# Mutational analysis of a nanobody against an LPS-assembly lipoprotein

The target is the LPS-assembly lipoprotein of Actibacterium pelagium.

Target sequence: MGLAALPLAGCGYQPAHGTRGAASAALGNIRIQDPTDEAAFELVEQLERRLSGEGNPTHELRYTISTNRRRLAVTEEEITTGYNLNGRVDFQIVDLRDQSIATQGSVSNFSTYSATANTVAARASERDARRRLMVMLADDLTARLIATAGTWAT

Starting nanobody, numbered sequentially along the chain: QVQLVESGGGLVQPGGSLRLSCAASGFTVSTYTMAWFRQAPGKEREGVSWLSAPPDFTTYVDSVKDRFTISRHNANNTVYLQMNMLKPEDTAIYYCAAKRPKDGPFTKDTADYWGQGTQVTVSS

Predicted starting complex, target first:
């Protein structure tokens, strides 16, 4: 490989036998738990773009999303000027062949937004921050699943 | 030292119910993935149900789905398996198992801790 960025940066490598072949197949055959709220809809949309499964699923991704808003900055007059929106996704991969837990864990991230007195603008800022947070959590979760697939996708 | 002690097994007629208990000591059950396995005569030990650390994901093999329920009671550090609509095919020694929260499947070969088992017999 070395300078085979062309072949390694492309798709797969030659030949794909053993653990890497199984891991690649499993990553392409994950069924994602159906979303039931706005945060879950955004997370699942991002995950499906990254983990596009086209065949019969061999694994199922289950998740729970938790968010918490904290003040980021306060003036001398105790006026909040910014917020952190912290997020955590707890997840589990179930092997559909025997219904065992293949792996589980969590990913965490945060987004920020400015405080404002305007109610409409404040809601828009928070919704945007929640969307950005879900995108980052999906990236983190995808990276975690790829990095650990050699362990759980056998 | 870690111990898992199962109880609640016994003889029951088909269609009946039993509740198995797994009392744990030496670790906190809510920080591990807990599971029930069973071994019927002449067969390999097989997984039955799994319960993760919070947020408490549960998984069941198809043959027991909708009849068995795994649960955890943190105050007594105990895991339960409620078994309803029991069939002769459910006859087995049932084992409680625990696995540290790390990557990899939770199978009979990867469990970190096992109990001694409790006998469940379903026959008329």
């Amino acid at each position: 490989m070395g300078l085979a960025a062309l072949p390694l940066a492309g798709c797969g490598y030659q030949p794909a036998h053993g653990t890497r072949g199984a891991a690649s197949a499993a990553l392409g055959n994950i069924r994602i738990q159906d979303p039931t709220d706005e945060a879950a809809f955004e997370l699942v949309e991002q995950l499906e773009r990254r983990l596009s499964g086209e065949g019969n699923p061999t694994h199922e991704l289950r998740y729970t999303i938790s968010t918490n808003r904290r003040r980021l900055a306060v003036t001398e007059e105790e006026i909040t000027t910014g917020y952190n929106l912290n997020g955590r996704v707890d997840f589990q991969i179930v092997d559909l062949r025997d219904q065992s837990i293949a792996t589980q864990g969590s990913v965490s991230n945060f987004s920020t937004y400015s405080a404002t007195a305007n109610t409409v603008a404040a809601r828009a800022s928070e919704r945007d921050a929640r969307r950005r947070l879900m995108v980052m959590l999906a990236d983190d979760l995808t990276a975690r699943l790829i990095a650990t697939a050699g362990t759980w996708a056998t | 030292q870690v111990q898992l002690v199962e109880s609640g097994g016994g003889l029951v007629q088909p269609g009946g119910s039993l509740r198995l208990s797994c009392a744990a000591s030496g670790f906190t059950v809510s920080t591990y993935t807990m599971a029930w396995f069973r071994q019927a005569p002449g067969k390999e030990r097989e997984g039955v149900s799994w319960l993760s650390a919070p947020p408490d994901f549960t998984t069941y093999v198809d043959s027991v789905k909708d009849r068995f329920t795994i649960s955890r009671h943190n105050a007594n550090n105990t895991v339960y398996l409620q078994m309803n609509m029991l069939k002769p095919e459910d006859t087995a020694i049932y084992y409680c198992a625990a696995k540290r929260p790390k990557d990899g499947p939770f199978t009979k070969d990867t469990a970190d801790y096992w109990g001694q088992g409790t006998q469940v017999t379903v026959s008329s």

All structures and outcomes here are computed predictions, untested by experiment.

## Round 1: Phe57 to Leu

When Phe57 to Leu is put into the binder, predicted affinity falls sharply. In the parent, this CDR2 ring lies against target strand residues Arg62, Tyr63, Asp90, Phe91 and Gln92. The variant has no reliable binding pose, suggesting that leucine cannot replace the broad aromatic face. The starting design remains the parent.

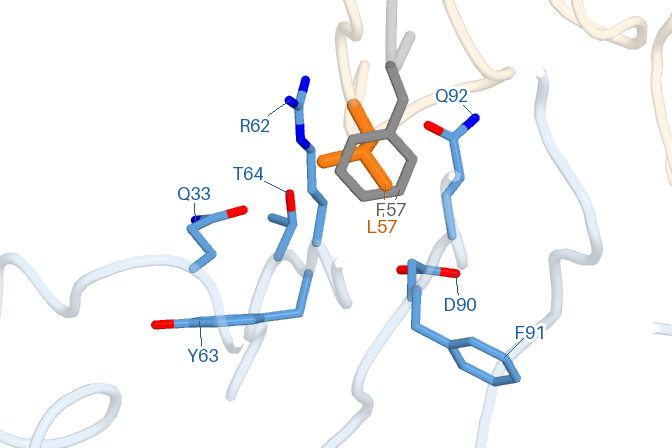
Phe57 to Leu, with the old side chain gray, the new one orange, and target residues including Arg62, Tyr63 and Phe91 blue. Throughout, dashed lines are the polar contacts of just the one model drawn; the discussion ignores those that don't recur across predictions.

## Round 2: Gly104 to Arg

Given Gly104 to Arg, the model expects greatly diminished binding. Gly104, in CDR3, forms a main-chain hydrogen bond with the backbone of target Ala102, whereas the variant cannot be placed with confidence. A long side chain may prevent that close approach, and the mutation is dropped.

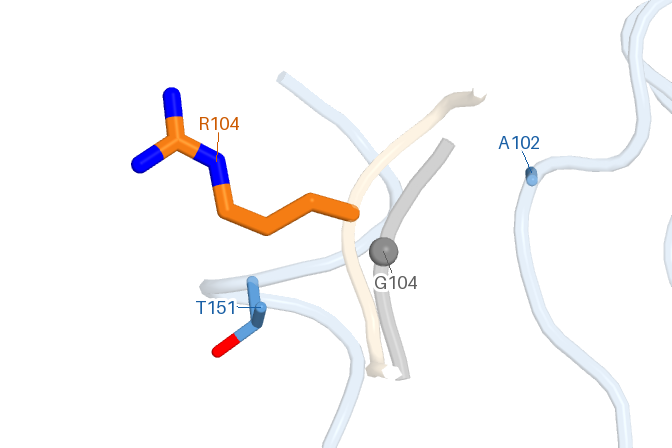
Gly104 to Arg, with target Ala102 and Thr151.

## Round 3: Thr33 to Glu

The Thr33 to Glu mutation severely compromises predicted affinity. Thr33, in CDR1, hydrogen-bonds to target Gln104. Glutamate yields no dependable complex, perhaps because a longer, charged group is hard to accommodate here. The parent is unchanged.

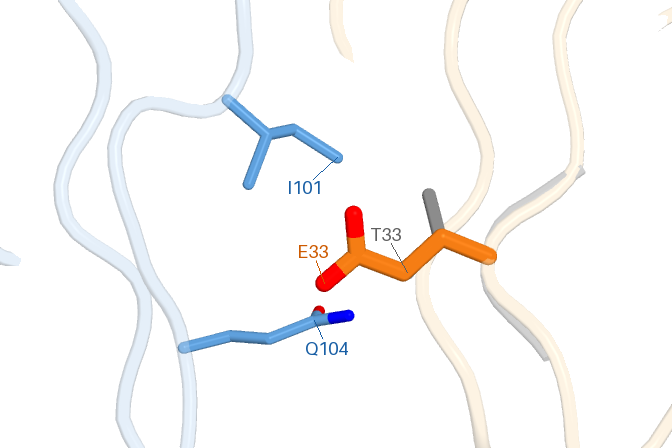
Thr33 to Glu, overlaid on the parent's pose, with target Ile101 and Gln104.

## Round 4: Pro55 to Ala, Asp56 to Gly, Lys102 to Arg and Pro105 to Lys

When Pro55 to Ala, Asp56 to Gly, Lys102 to Arg and Pro105 to Lys enter together, predicted affinity rises. In CDR3, Pro105 only grazes the target, while Lys105 rests against target Asp95 and Ala102 and forms salt bridges with Asp95 and Asp98, despite the target's nearby Arg97.

In CDR2, Ala55 keeps the contact with target Asp90 but loses Thr64, and binder Ser52 and the Ala53 backbone gain hydrogen bonds to target Gln104. Binder positions 56 and 102 make no stable contact before or after. Charge pairing plausibly contributes, although this round isolates no single mutation. The variant becomes the parent.

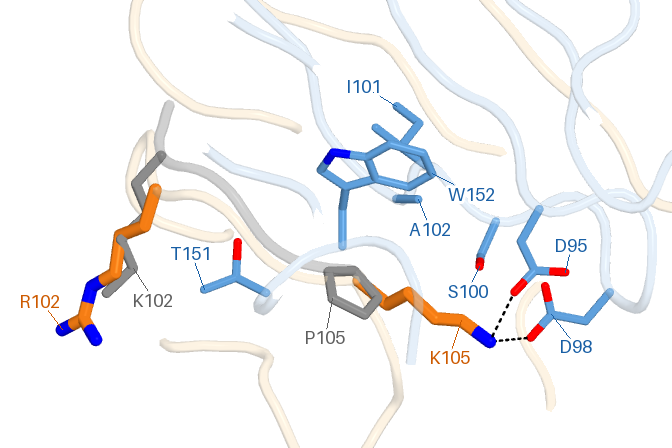
Pro105 to Lys and Lys102 to Arg, with target residues including Asp95, Asp98 and Ala102.

## Round 5: Thr33 to Ile

Given Thr33 to Ile, the model expects improved binding. Packing against target Gln104 replaces the threonine's hydrogen bond, and binder Ser52 also loses its hydrogen bond to that residue. Isoleucine keeps threonine's beta-branched shape and adds nonpolar surface, so fit may matter more here than polar pairing. The mutation is carried forward.

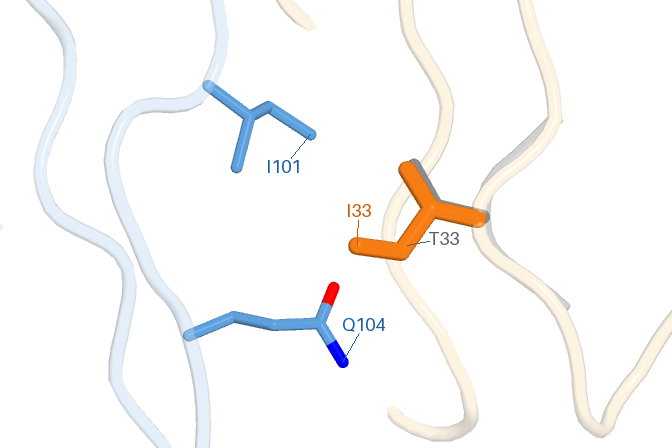
Thr33 to Ile, with target Ile101 and Gln104.

## Round 6: Phe57 to Tyr

The Phe57 to Tyr mutation strongly compromises modelled affinity. Tyrosine hydrogen-bonds to target Arg62 and contacts Gln92 and Val94, but gives up Tyr63, Thr64, Asp90 and Phe91. The backbone hydrogen bond from binder Thr58 to target Arg62 also disappears. The hydroxyl appears to shift the ring from its seat, and new packing by binder Ser52 and Pro101 does not compensate. Phe57 stays.

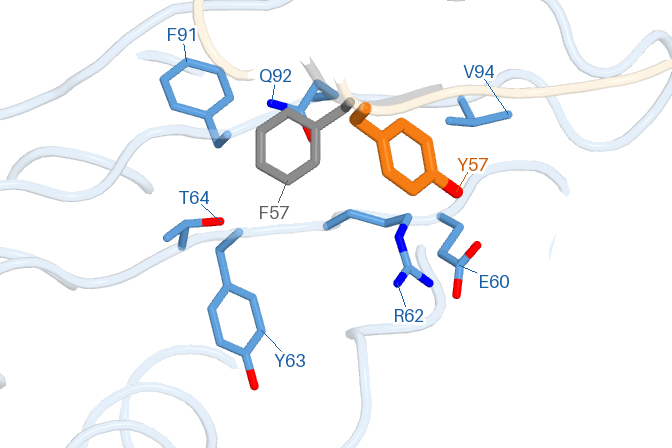
Phe57 to Tyr, with target residues including Arg62, Gln92 and Val94.

## Round 7: Leu51 to Val, Ser52 to Ala, Phe57 to Ile and Asp103 to Ser

When the binder receives Leu51 to Val, Ser52 to Ala, Phe57 to Ile and Asp103 to Ser, predicted affinity falls steeply. Ile57 gains a backbone hydrogen bond to target Gln92 but no longer reaches Arg62 or Thr64. Ser103 keeps the hydrogen bond to target Thr103 and bonds to Thr151, while losing Thr148. Binder positions 51 and 52 retain their contacts. Removing the ring is a likely but unisolated cause, and the set is discarded.

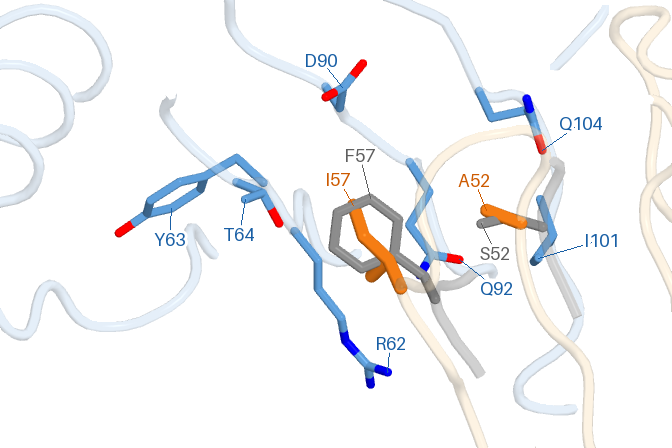
Phe57 to Ile and Ser52 to Ala, with target residues including Arg62, Gln92 and Gln104.

## Round 8: Ala53 to Ser, Pro54 to Val, Phe57 to Thr and Gly104 to Pro

Given Ala53 to Ser, Pro54 to Val, Phe57 to Thr and Gly104 to Pro, expected binding is much diminished. No credible pose emerges. Threonine probably cannot cover the target surface under Phe57, and proline restricts the CDR3 backbone near target Ala102, but the individual effects cannot be separated. The parent is retained.

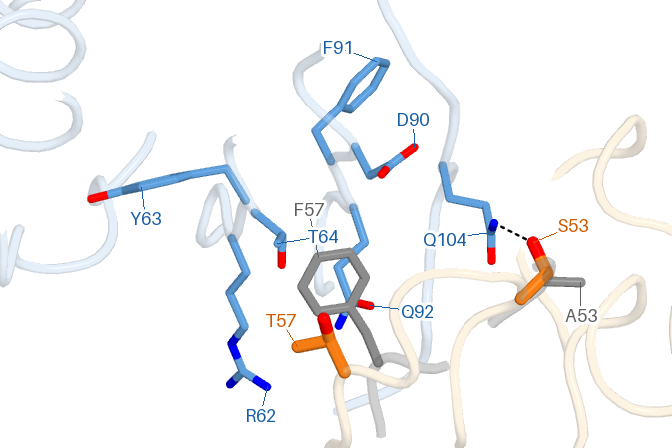
Phe57 to Thr and Ala53 to Ser, with target residues including Tyr63, Phe91 and Gln104.

## Round 9: Gly104 to Ala

The Gly104 to Ala mutation leaves predicted affinity about the same. In the current parent, glycine only brushes target Ile101, Ala102, Thr151 and Trp152, and alanine does likewise. A methyl group seems to fit, although new backbone hydrogen bonds from binder Asp103 to target Thr151 and Trp152 bring no clear benefit. The parent keeps glycine.

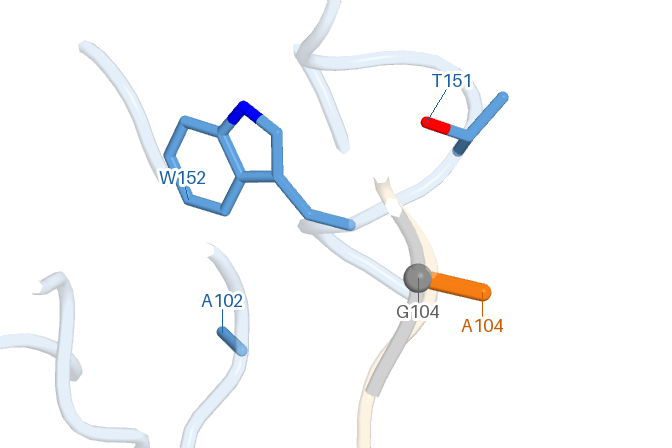
Gly104 to Ala, with target Ala102, Thr151 and Trp152.

## Round 10: Phe57 to Val

When Phe57 to Val is introduced, computed affinity drops heavily. The ring's packing across target Arg62 to Thr64 and Asp90 to Gln92 gives way to an uncertain pose. Valine is probably too small to span these strands and is not adopted.

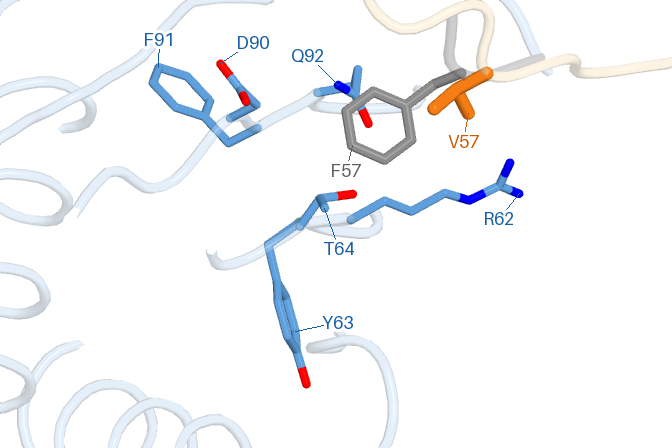
Phe57 to Val, with target residues including Arg62, Thr64 and Gln92.

## Round 11: Lys105 to Tyr

Given Lys105 to Tyr, the model expects far weaker binding. Tyrosine hydrogen-bonds to target His59 and Asp95 and to the backbones of Ala102 and Trp152, but the salt bridges with Asp95 and Asp98 vanish. Binder Phe106 also loses its backbone pairing with target Ile101. These losses apparently outweigh the gains, which include a salt bridge from binder Asp103 to target Arg144. Lys105 stays.

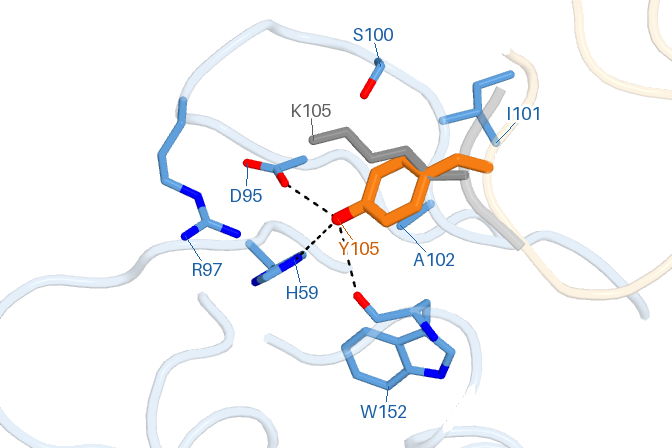
Lys105 to Tyr, with target residues including His59, Asp95 and Trp152.

## Round 12: Ala53 to Tyr

The Ala53 to Tyr mutation compromises predicted affinity. Either residue hydrogen-bonds to target Gln104 through its backbone, and the ring finds no new partner, so the contacts do not explain the decline. The parent keeps alanine.

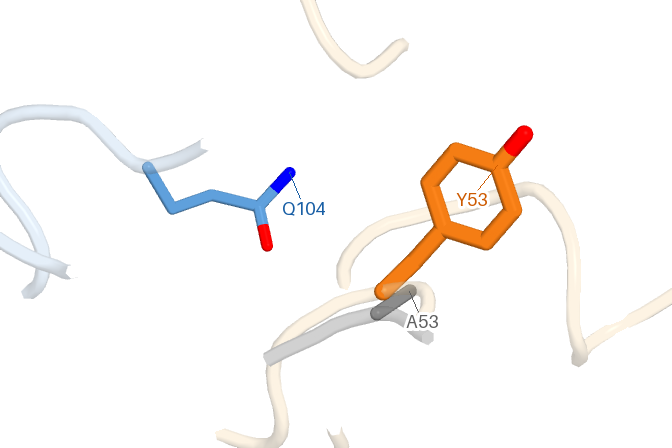
Ala53 to Tyr, with target Gln104.

## Round 13: Ser52 to Glu, Phe57 to Asn, Thr58 to Asn and Pro101 to Gly

When Ser52 to Glu, Phe57 to Asn, Thr58 to Asn and Pro101 to Gly are combined, predicted affinity falls sharply. In the parent, Ser52 and Pro101 lie by target Gln104, and the Thr58 backbone bonds to target Arg62. The variant has no settled pose. Losing the Phe57 ring could suffice, though the other mutations may contribute. None is kept.

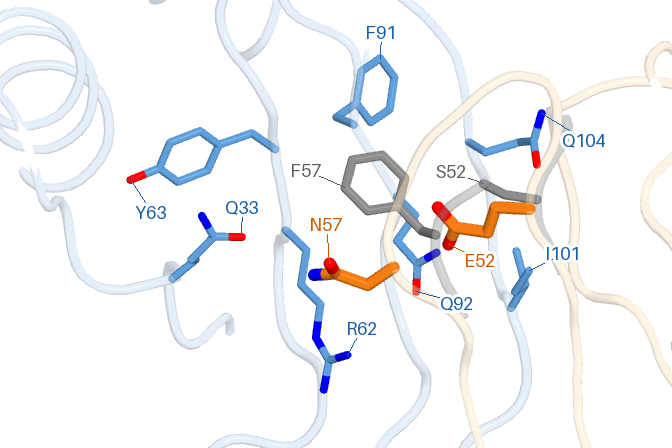
Phe57 to Asn and Ser52 to Glu, overlaid on the parent's pose, with target residues including Arg62, Phe91 and Gln104.

## Round 14: Ile33 to Thr, Ala53 to Gly, Lys105 to Pro and Lys108 to Arg

Given Ile33 to Thr, Ala53 to Gly, Lys105 to Pro and Lys108 to Arg, expected binding is greatly diminished. Binder Thr33 and Ser52 regain hydrogen bonds to target Gln104, while position 53 loses its own. Pro105 forfeits the salt bridges to target Asp95 and Asp98, and binder position 108 still makes no lasting contact. Undoing the earlier mutations at 33 and 105 probably explains much of the loss. The parent stands.

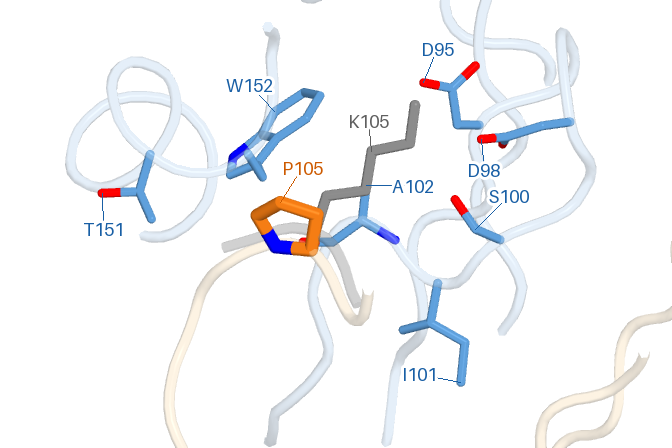
Lys105 to Pro, with target residues including Asp95, Asp98 and Ala102.

## Round 15: Trp50 to His, Ala55 to Met, Thr59 to Met and Phe106 to Leu

Together, Trp50 to His, Ala55 to Met, Thr59 to Met and Phe106 to Leu severely compromise modelled affinity. In the parent, Trp50 covers target Gln99, Ser100 and Ile101, while Thr59 touches target Val94 and hydrogen-bonds to the Gln99 backbone. The variant cannot be reliably positioned. The smaller ring and missing hydroxyl are possible causes, neither tested alone, and the set is dropped.

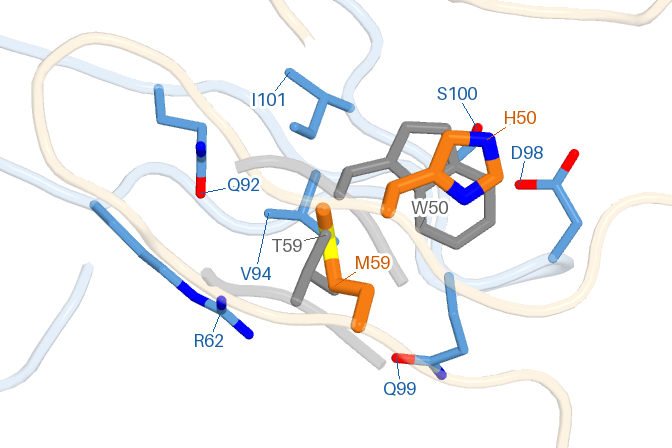
Thr59 to Met and Trp50 to His, with target residues including Val94, Gln99 and Ile101.

## Round 16: Ile33 to His

When Ile33 to His is put into the binder, predicted affinity falls steeply. Isoleucine sits against target Gln104, whereas histidine gives no trustworthy pose. A polar ring may fit poorly where compact, branched side chains are accepted. Ile33 stays.

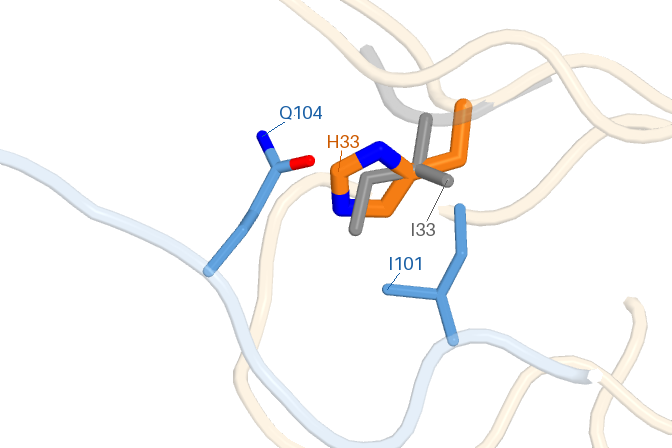
Ile33 to His, with target Ile101 and Gln104.

## Round 17: Ser52 to Val, Pro54 to Ala, Thr58 to Gln and Pro101 to Phe

Given Ser52 to Val, Pro54 to Ala, Thr58 to Gln and Pro101 to Phe, the model expects much weaker binding. No well-defined complex results. Binder Ser52, Pro54 and Pro101 all border target Gln104, so added bulk at 52 and 101 may crowd it, although the cause is unresolved. The parent is unchanged.

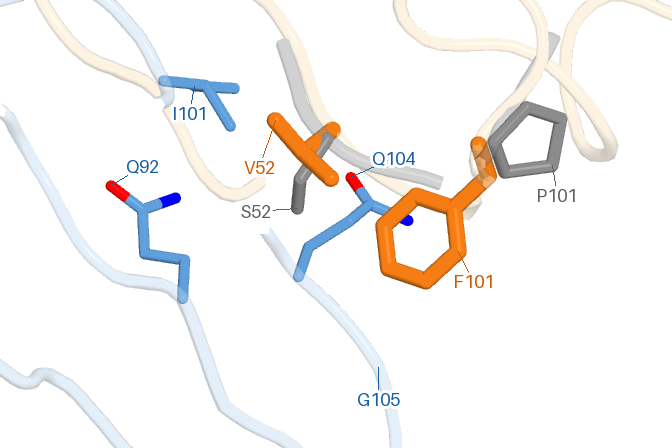
Ser52 to Val and Pro101 to Phe, overlaid on the parent's pose, with target residues including Gln92, Ile101 and Gln104.

## Round 18: Pro54 to Leu

The Pro54 to Leu mutation boosts predicted affinity. Proline skims target Gln104, and leucine has no persistent target contact. Elsewhere, binder Asp103 gains packing against target Thr151, and binder Lys105 loses contact with target Ser100. These shifts do not clearly explain the gain; removing proline may let CDR2 relax. The mutation is kept.

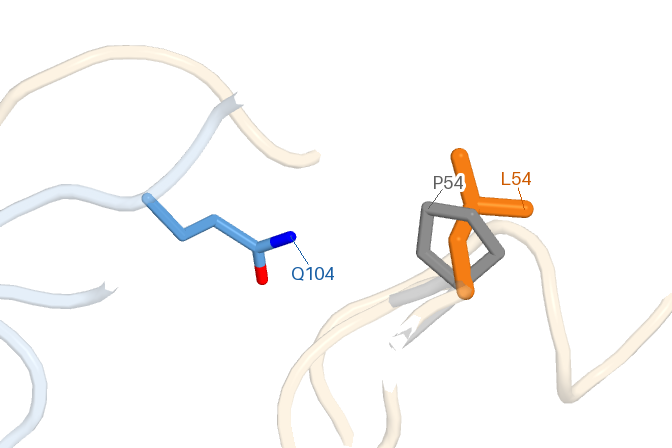
Pro54 to Leu, with target Gln104.

## Final design and the target's preferences

The best design comes from round 18 and is predicted to bind far better than the start, with a confidently modelled interface. It carries Thr33 to Ile, Pro54 to Leu, Pro55 to Ala, Asp56 to Gly, Lys102 to Arg and Pro105 to Lys.

Final sequence: QVQLVESGGGLVQPGGSLRLSCAASGFTVSTYIMAWFRQAPGKEREGVSWLSALAGFTTYVDSVKDRFTISRHNANNTVYLQMNMLKPEDTAIYYCAAKRPRDGKFTKDTADYWGQGTQVTVSS

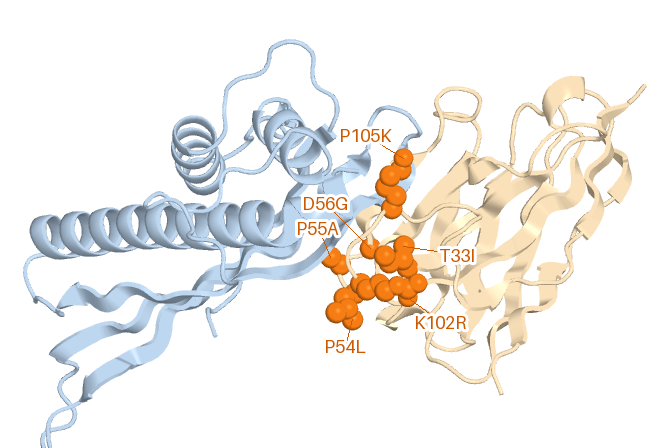
The final complex, with the target pale blue, the binder pale orange and side chains that differ from the start as orange spheres.

The predictions favor phenylalanine at binder position 57, spanning the target strands around Tyr63 and Phe91, a branched nonpolar isoleucine at 33 against target Ile101 and Gln104, and a positively charged lysine at 105 facing target Asp95 and Asp98. They also favor a small residue at binder position 104, and leucine over proline at 54. In the final model, binder Gly104 and Phe106 pair backbones with target Ala102 and Ile101. Binder Trp50, Thr59 and Asp103 supply further packing and hydrogen bonds, although none is varied alone.

The predictions disfavor aliphatic residues or tyrosine at binder position 57, glutamate or histidine at 33, arginine at 104, and tyrosine at 53 or 105. They also argue against adding hydrogen bonds at the expense of the Phe57 packing or the Lys105 salt bridges.